# Supplementary note: substitutions in an antibody Fv against a DUF4911 domain-containing protein from Calditrichota

Target, DUF4911 domain-containing protein: MQNLIKEMQKVKVYELEPQQLDDLLASAEIIFERDTLISGFIRILKYNNYFITQETTDKNKVVLRLYKSEEEARALVNDHLDTYDQMWDGCGCRVDYYA

Starting binder, an antibody Fv with heavy (H:) and light (L:) chains, each numbered sequentially: VH: EVQLVESGGGLVQPGGSLRLSCAASGFTLSDYFMHWVRQAPGKGLEWVASIYAKFSFTSYADSVKGRFTISADTSKNTAYLQMNSLRAEDTAVYYCARDKGDLPGDWYFAYWGQGTLVTVSS VL: DIQMTQSPSSLSASVGDRVTITCRASQSIGLNLAWYQQKPGKAPKLLIYSYNNLQSGVPSRFSGSRSGTDFTLTISSLQPEDFATYYCQQFRGLTATFGQGTKVEIK

Co-folded model of the target and the binder:
């Protein structure tokens, strides 16, 4: 985990190898998780004083972002969820995915 | 190797119609947003329209809403832009593009065709 | 709609110079900004995504930075092949907007 955080501090968007996702989820506390129904799961992870946003796509890519505040991580996740919700509502698919 | 090839450009009178094609290879078109971006001669880039065929989702710039229709034929791995009621200000090179594909709504246009010229002139 | 204002509109510089191009968003776009290079007669090429991530194959002399809604593209040591027009581009709400471009001319 500490080496990963050092690498994430060098960039704003970090691509994790998909096979490393289970180890990541085991190494941190999941404080938010939602199935986007469009692009896989979106999560916020907590490790020490860091907050990590994690998104997994249906193409099995794992994208991470590092924040020092929960507020910043939640703001990013809410922005991305608004986009995913617009795509879901606009496609004419199931509009009751919360049911 | 990802490749995008535009075709269908040409000379057309104001009020006319034209259909552009973007033939894709090296990936399954319906798994990505596909985009049209245009550039008037000597001018900057302007996003026009996008489609995510898997979810039948389309989005348009305000300047073309009601006149242009983006579509896809997944069996031919090809996207289309139907342009109706053409105006002189629609004169541009039209590029087909695909984003990086990391996240559906993250529109970083990583792959571009070479463009097709549309000239709308009397 | 979100406006993207680039400056300068054009500049002239010598090989080896440090070049800085700025792009201002009319409202917050978070980190959702890309930089493109376009040479005459060619399609645009993605240089930087998510404001500071270098696209694969792009030389390390290119970098991006952000302060609020102000974004900067820097070329640390201008090379002859960097003669081109540069565009910023944002996306939000499944729409996209480009800046008007900055033409970089080599003296």
């Amino acid at each position: 985990m500490q080496n990963l955080i050092k690498e994430m501090q060098k960039v704003k968007v970090y691509e994790l190898e998909p096979q490393q996702l289970d180890d990541l989820l085991a190494s941190a506390e999941i404080i938010f998780e939602r199935d986007t129904l469009i692009s896989g799961f979106i999560r916020i992870l907590k490790y020490n004083n860091y907050f990590i946003t994690q998104e997994t796509t249906d193409k099995n890519k794992v994208v991470l972002r590092l924040y020092k505040s929960e507020e910043e991580a939640r703001a990013l996740v809410n922005d991305h969820l608004d986009t995913y919700d617009q795509m879901w509502d606009g496609c004419g698919c199931r509009v009751d995915y919360y049911a | 190797e990802v490749q995008l090839v535009e075709s269908g450009g040409g000379l057309v009178q104001p009020g006319g119609s034209l259909r552009l094609s973007c033939a894709a290879s090296g990936f399954t078109l319906s798994d990505y947003f596909m985009h049209w971006v245009r550039q008037a001669p000597g001018k900057g880039l302007e996003w026009v329209a996008s489609i995510y065929a898997k979810f039948s989702f389309t989005s348009y710039a305000d300047s073309v809403k009601g006149r242009f229709t983006i579509s896809a034929d997944t069996s031919k791995n090809t996207a289309y832009l139907q342009m109706n009621s053409l105006r002189a200000e629609d004169t541009a090179v039209y590029y087909c593009a695909r984003d990086k594909g990391d996240l559906p709504g993250d529109w970083y246009f990583a792959y571009w065709g070479q463009g097709t010229l549309v000239t709308v002139s009397s | 709609d979100i406006q993207m204002t680039q400056s300068p509109s054009s500049l002239s510089a010598s090989v080896g110079d440090r070049v800085t191009i700025t792009c201002r968003a009319s409202q917050s776009i978070g980190l959702n900004l890309a930089w493109y290079q376009q040479k005459p007669g060619k399609a645009p090429k993605l240089l930087i995504y998510s404001y500071n991530n270098l696209q694969s194959g792009v030389p390390s002399r290119f970098s991006g930075s952000r302060s609020g809604t102000d974004f900067t593209l820097t070329i640390s040591s201008l090379q002859p092949e960097d003669f081109a027009t540069y565009y910023c581009q944002q996306f939000r709400g499944l729409t996209a907007t480009f800046g008007q471009g900055t033409k970089v001319e080599i003296k």

All structures and outcomes below were computed, the outcomes by scoring the modelled binding interface; none was measured.

## H:G105L/L:N52H

In CDR-H3, H:Gly105 lay only loosely against target Thr83, and in CDR-L2, L:Asn52 rested on target Lys12. H:G105L and L:N52H were evaluated together, and the resulting design was predicted to be a looser binder of the target than the starting binder, which remained the running best. Neither new side chain was placed reliably, so the contacts do not explain the result. Leucine may have been too bulky for a position that had held glycine.

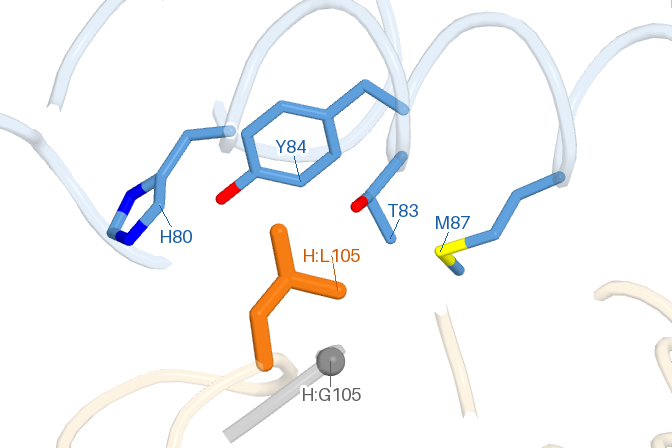
Close-up of H:G105L near target His80, Thr83, Tyr84 and Met87, with the old side chain in gray, the new one in orange and target residues in blue. These views use one predicted model apiece and draw its polar contacts as dashes; a bond that most other predictions lack is treated as absent in the text.

## H:Y52K/L:S50Y

H:Tyr52 in CDR-H2 packed against target Met87, while L:Ser50 in CDR-L2 sat at the edge of target Lys12, Val13 and Arg65. With H:Y52K and L:S50Y, the predicted affinity of the binder for the target fell, and the running best was kept. The model gave no dependable position for either replacement. One plausible factor is that lysine offered Met87 a charged group in place of an aromatic ring.

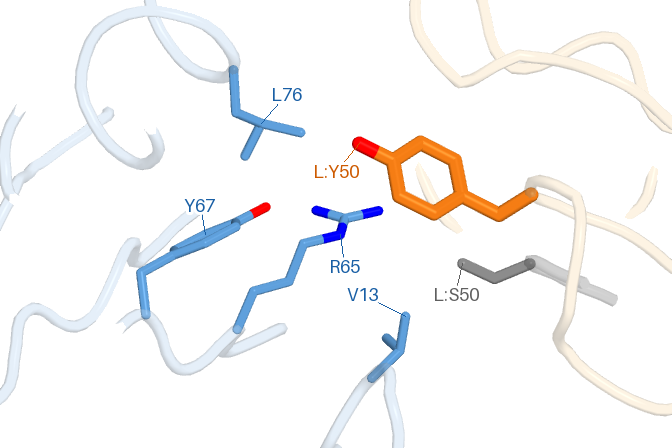
Close-up of L:S50Y near target Val13, Arg65, Tyr67 and Leu76.

## H:F57R/L:L94V

H:Phe57 in CDR-H2 packed on target Met87 and Gly90. L:Leu94 in CDR-L3 covered target Thr83, Gln86 and Met87. With H:F57R and L:L94V in place, the complex was predicted to be less stable, and neither substitution was retained. The new side chains could not be positioned with confidence. Arginine, being charged, was probably a poor substitute for phenylalanine beside Met87, although the pair does not show which change mattered more.

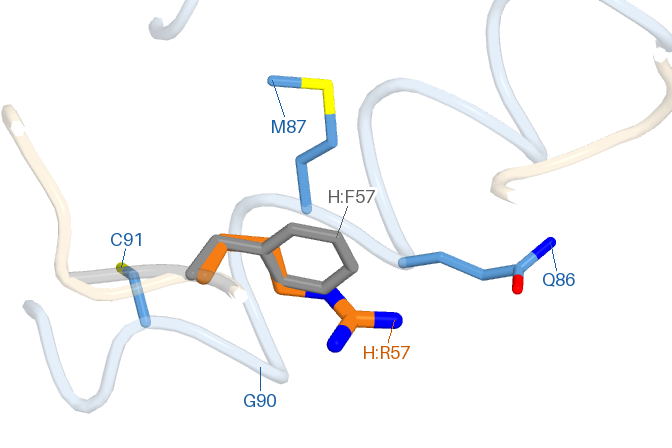
Close-up of H:F57R, laid onto the earlier design's pose, near target Gln86, Met87, Gly90 and Cys91.

## H:L103F/H:P104W

Both substitutions fell in CDR-H3. H:Leu103 packed against target Glu55 and Thr57, and H:Pro104 against target Ser39, Tyr84 and Met87. The design was annotated as probably a worse binder, and the running best stood. Both new aromatic residues were left without a trustworthy placement. Their added size may have been hard to fit at two adjacent positions, but the contacts cannot confirm this.

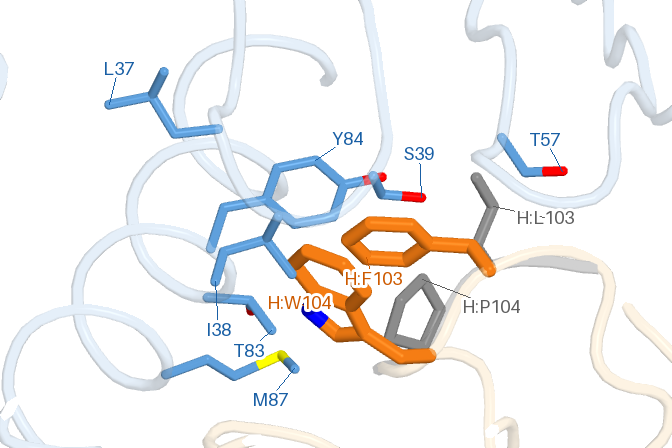
Close-up of H:L103F and H:P104W, laid onto the earlier design's pose, near target Leu37, Ile38, Ser39, Thr57, Thr83, Tyr84 and Met87.

## L:N52D

L:Asn52 in CDR-L2 was again the site of change, this time alone; it packed on target Lys12 without a charge of its own. The L:N52D variant was predicted to bind the target better, and it became the running best. L:Asp52 formed a salt bridge with Lys12, and this pairing of opposite charges is the likely reason. Elsewhere, H:Phe55 gained packing on target Met87, H:Asp106 a hydrogen bond to target His80, and L:Leu31 packing on target Tyr67.

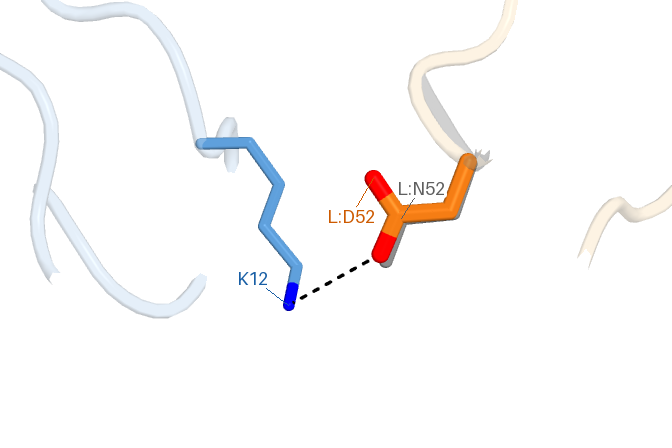
Close-up of L:N52D, with the old binder laid onto the new pose, near target Lys12.

## H:D102W/L:L94H

In the running best, H:Asp102 of CDR-H3 made only marginal contact with target Thr57, Lys59 and Lys61. L:Leu94 still packed on target Thr83, Gln86 and Met87. Were the binder to take on H:D102W and L:L94H, the predicted result would be a large loss of binding, so neither was adopted. Neither replacement had a well-defined pose. Removing a negative charge close to two lysines may have contributed.

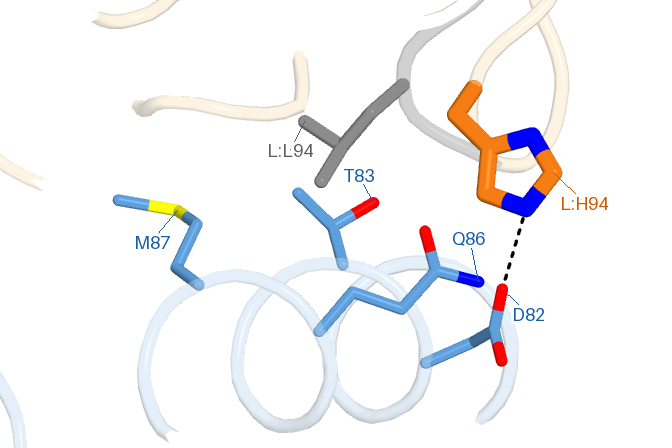
Close-up of L:L94H near target Asp82, Thr83, Gln86 and Met87.

## H:G105A/L:G30N

H:Gly105 in CDR-H3 only grazed target Thr83, and L:Gly30 in CDR-L1 had no steady contact with the target. With H:G105A and L:G30N, the design was predicted to be a tighter binder than the running best, and both substitutions were carried forward. H:Ala105 packed on target His80, Thr83 and Tyr84, whereas L:Asn30 came only marginally close to target Ala75, Leu76 and Asp79. H:Leu103 also gained contact with target Val63, and H:Pro104 with Ser39. The small nonpolar side chain of alanine probably helped, but the two changes were not separated.

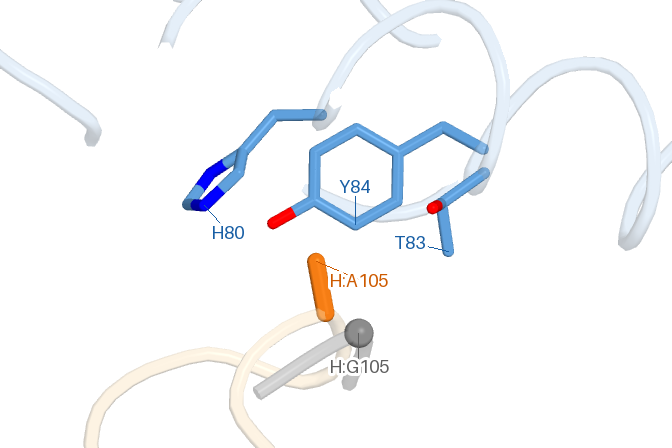
Close-up of H:G105A near target His80, Thr83 and Tyr84.

## H:L103H

H:Leu103 in CDR-H3 now packed on target Glu55 and Val63. With H:L103H, the predicted affinity fell, and leucine was kept. H:His103 both packed on and hydrogen-bonded to target Glu55, His80 and Tyr84. Meanwhile H:Pro104 lost its packing on Ser39 and Tyr84, and H:Ala105 its packing on Tyr84. The new polar contacts apparently did not make up for this lost packing, even with small gains around target Asp58 and Lys12.

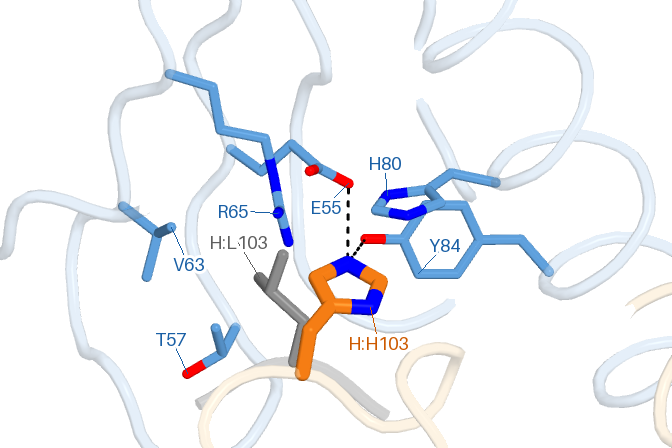
Close-up of H:L103H near target Glu55, Thr57, Val63, Arg65, His80 and Tyr84.

## H:Y52R

H:Tyr52 in CDR-H2 hydrogen-bonded to target Asp58 and packed on target Met87. With H:Y52R, the complex was predicted to be less stable, and tyrosine was retained. H:Arg52 formed a salt bridge with Asp58 but no longer packed on Met87. Nearby, H:Asp31 exchanged its backbone hydrogen bond to target Lys59 for packing on the same residue. The likely reason is that the new charge pair did not repay the loss of aromatic contact with Met87.

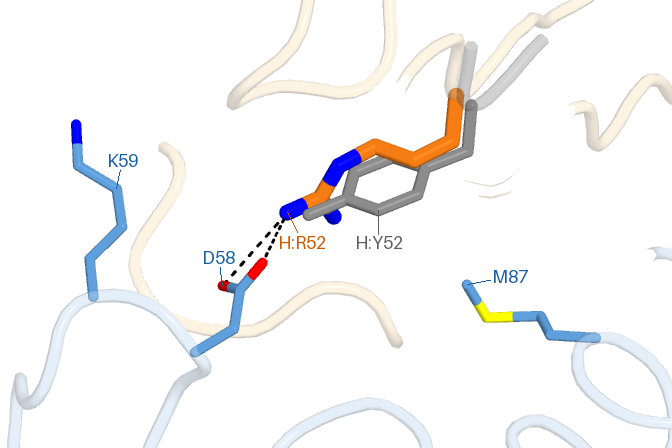
Close-up of H:Y52R near target Asp58, Lys59 and Met87.

## L:L31I

L:Leu31 in CDR-L1 packed on target Tyr67. The L:L31I design was annotated as probably a better binder, and isoleucine entered the running best. L:Ile31 lay against target Lys12 and Arg65, and the side chains of L:Asp52 and L:Asn53 gained hydrogen bonds to the backbone of Lys12. Because leucine and isoleucine are alike in size and polarity, the benefit may have come from this rearrangement around Lys12 rather than from any new chemistry.

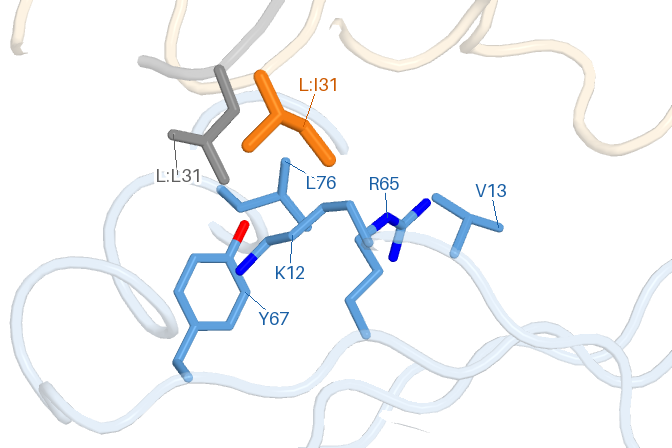
Close-up of L:L31I near target Lys12, Val13, Arg65, Tyr67 and Leu76.

## L:N32H

L:Asn32 in CDR-L1 had slight contact with target Leu76. The L:N32H variant was predicted to bind the target worse, and asparagine was kept. L:His32 packed on target His80, and H:Phe55 gained contact with target Cys93. In exchange, L:Asn30 lost a hydrogen bond to target Tyr67, L:Ile31 its packing on Lys12, and L:Ser50 its packing on Val13. The larger histidine may have disturbed these neighbors.

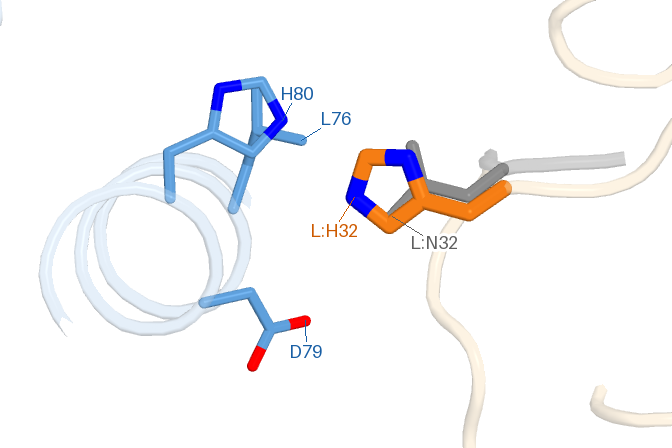
Close-up of L:N32H near target Leu76, Asp79 and His80.

## H:D31E/L:S50K

H:Asp31 in CDR-H1 made a backbone hydrogen bond to target Lys59, and L:Ser50 in CDR-L2 packed on target Val13. Were the binder to take on H:D31E and L:S50K, the predicted result would be a large loss of binding; both were dropped. H:Glu31 kept the backbone hydrogen bond, while L:Lys50 sat loosely near target Arg65 and His80. Placing lysine near Arg65, a residue of like charge, was probably unfavorable. L:Asn30 also lost its contacts with Tyr67 and Leu76, and H:Leu103 its contact with Val63, despite new polar contacts elsewhere in the light chain.

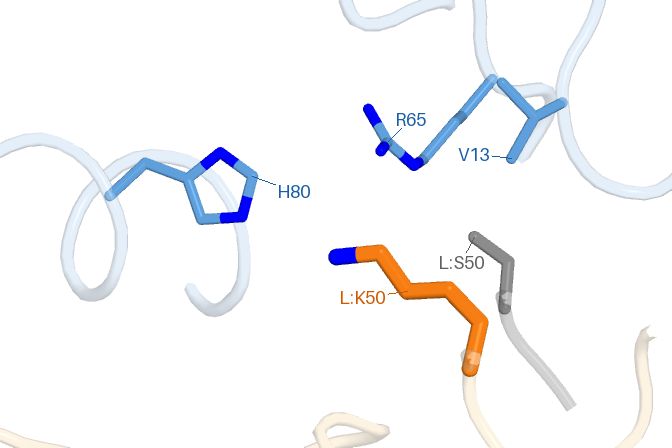
Close-up of L:S50K near target Val13, Arg65 and His80.

## H:G101D/L:R92G

H:Gly101 in CDR-H3 came only marginally close to target Lys59, whereas L:Arg92 in CDR-L3 formed a salt bridge with target Asp79. With H:G101D and L:R92G, the design was predicted to be a tighter binder than the running best, and both were carried forward. H:Asp101 formed a salt bridge with target Lys61, taking over from H:Asp102, which turned to Thr57. H:Asp31 gained a salt bridge with Lys59 in place of its backbone hydrogen bond. L:Gly92 had no steady target contact. New acid-lysine pairing probably compensated for the lost Asp79 bridge, though the separate effects remain unknown.

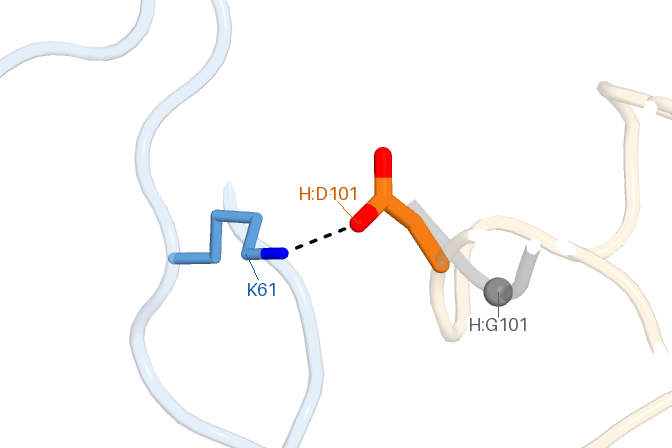
Close-up of H:G101D near target Lys61.

## L:G93V

L:Gly93 in CDR-L3 skirted target Gln86. With L:G93V, the predicted affinity of the binder rose, and valine joined the running best. L:Val93 packed on target Asp79, Asp82 and Thr83; H:Phe57 gained contact with Gln86, while H:Pro104 lost contact with Ile38. The probable reason is that valine supplied a side chain able to cover a surface that glycine had left largely untouched.

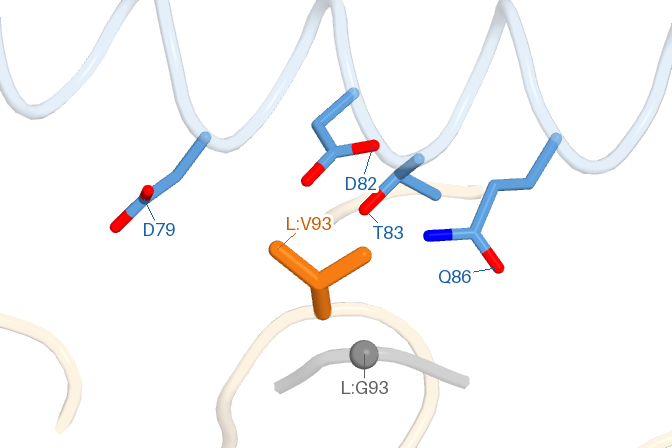
Close-up of L:G93V near target Asp79, Asp82, Thr83 and Gln86.

## H:F55Y/L:N53D

H:Phe55 in CDR-H2 packed on target Ile38, Trp88, Cys91 and Cys93. L:Asn53 in CDR-L2 packed on target Val11 and Val13, and its side chain hydrogen-bonded to the backbone of Lys12 and Val13. With H:F55Y and L:N53D, the complex was predicted to be far less stable, and neither was kept. H:Tyr55 gained hydrogen bonds to Asp58 and the backbone of Ile38 but lost Trp88 and Cys93. L:Asp53 kept its backbone hydrogen bonds but no longer packed on Val13. The salt bridge from H:Lys100 to target Glu15 also disappeared. The more polar tyrosine may have suited this largely nonpolar patch less well.

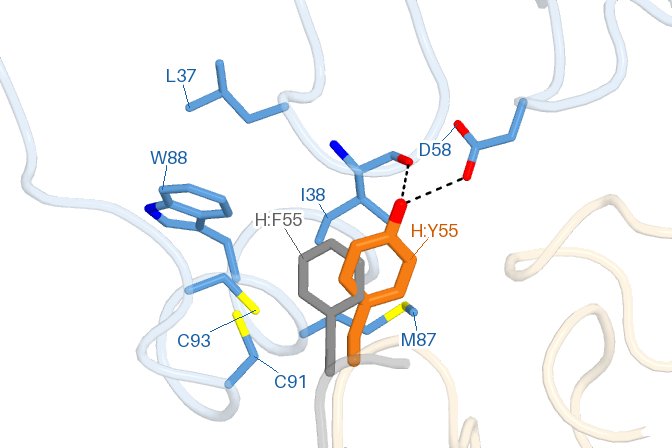
Close-up of H:F55Y near target Leu37, Ile38, Asp58, Met87, Trp88, Cys91 and Cys93.

## H:F55K/L:I31L

H:Phe55 was changed again, together with L:Ile31 of CDR-L1, which now packed on target Lys12, Arg65, Tyr67 and Leu76. The design was annotated as probably a much worse binder, and the running best was unchanged. H:Lys55 retained only Ile38, and L:Leu31 only Tyr67. A charged lysine was probably ill-suited to the patch around Trp88 and the cysteines, though the loss cannot be divided between the two sites.

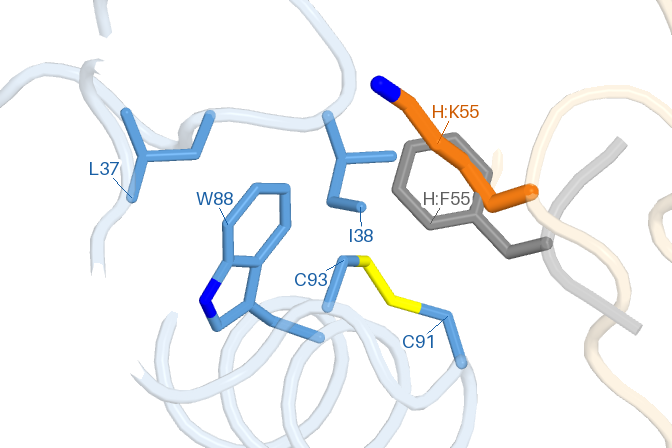
Close-up of H:F55K near target Leu37, Ile38, Trp88, Cys91 and Cys93.

## H:A105G/L:N30Y

H:Ala105 in CDR-H3 packed on target His80, Thr83 and Tyr84. L:Asn30 in CDR-L1 packed on target Tyr67 and Leu76, with side-chain hydrogen bonds to Tyr67 and the backbone of Glu72. The H:A105G/L:N30Y variant was predicted to bind the target much worse, and both original residues stayed. H:Gly105 kept only loose contact with its former partners. L:Tyr30 still reached Tyr67, Glu72 and Leu76 but lost the hydrogen bond to Tyr67. The missing alanine side chain probably contributed, as may the loss of the H:Lys100 salt bridge with Glu15.

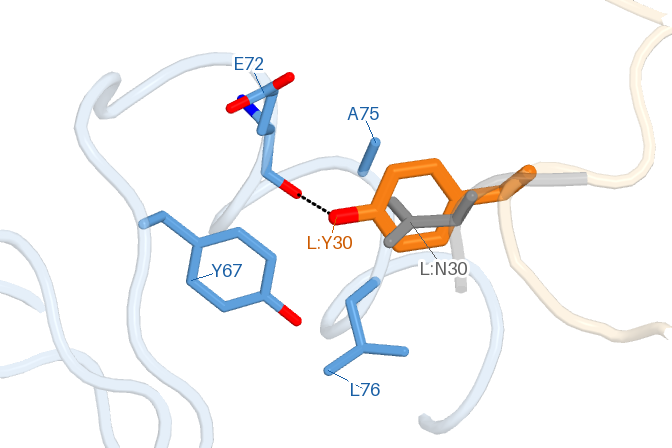
Close-up of L:N30Y near target Tyr67, Glu72, Ala75 and Leu76.

## H:F33L

H:Phe33 in CDR-H1 packed on target Met87. Were the binder to take on H:F33L, the predicted result would be essentially no change in binding, and phenylalanine was retained. H:Leu33 packed on Met87 as well, which probably explains the near-equivalence: either nonpolar side chain served. The salt bridge between H:Lys100 and Glu15 was lost, but so was a like-charge approach of H:Asp102 to Asp58.

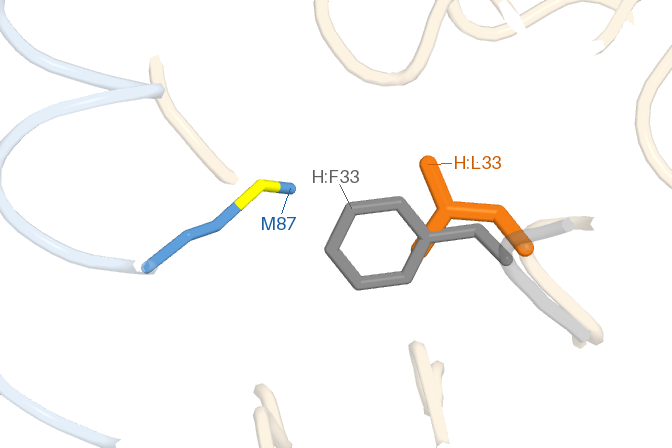
Close-up of H:F33L near target Met87.

## Final design

The overall best design carried H:G101D, H:G105A, L:G30N, L:L31I, L:N52D, L:R92G and L:G93V, and was predicted to bind far better than the starting binder.

Final binder, heavy and light chains: VH: EVQLVESGGGLVQPGGSLRLSCAASGFTLSDYFMHWVRQAPGKGLEWVASIYAKFSFTSYADSVKGRFTISADTSKNTAYLQMNSLRAEDTAVYYCARDKDDLPADWYFAYWGQGTLVTVSS VL: DIQMTQSPSSLSASVGDRVTITCRASQSININLAWYQQKPGKAPKLLIYSYDNLQSGVPSRFSGSRSGTDFTLTISSLQPEDFATYYCQQFGVLTATFGQGTKVEIK

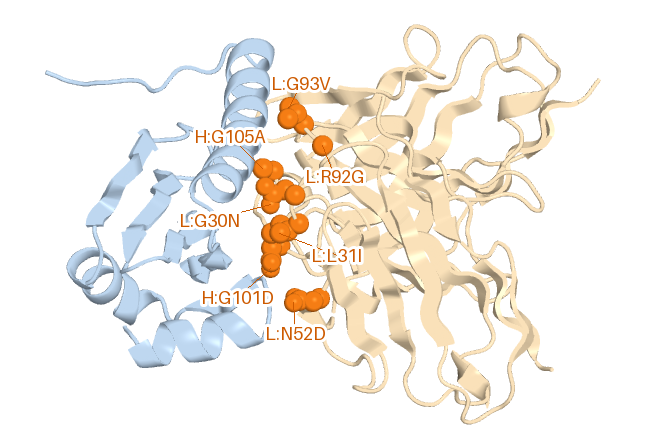
The whole final complex, with the target in pale blue, the binder in pale orange and the side chains that differ from the starting binder as orange spheres.

## What this target wants from a binder

The predictions favor a nonpolar heavy-chain surface over target Met87 and the neighboring patch of Ile38, Trp88, Cys91 and Cys93. Position H:52 favors tyrosine: arginine alone was worse, and lysine was worse in a pair. Phenylalanine is favored at H:55 and H:57, where every replacement was worse, though always alongside another change. H:33 accepts phenylalanine or leucine.

In CDR-H3, leucine is favored over histidine at H:103. Alanine at H:105 appears to be the right size, between glycine and leucine, but each comparison there was paired. Acidic residues facing target Lys59 and Lys61 also look useful; aspartate at H:101 arrived in a better design, with its own share unresolved.

On the light chain, the clearest charge lesson is aspartate at L:52, opposite target Lys12. Isoleucine is favored over leucine at L:31, and valine over glycine at L:93, where it covers Asp79, Asp82 and Thr83. Asparagine is favored over histidine at L:32. Asparagine at L:30 and L:53 makes polar contacts worth keeping, although the evidence against replacements comes from pairs.

The predictions advise against placing charged side chains on the Met87 and Trp88 surface, adding lysine near Arg65, and trading established packing for a new polar contact. An added hydrogen bond or salt bridge was predicted to help only when the surrounding contacts largely survived.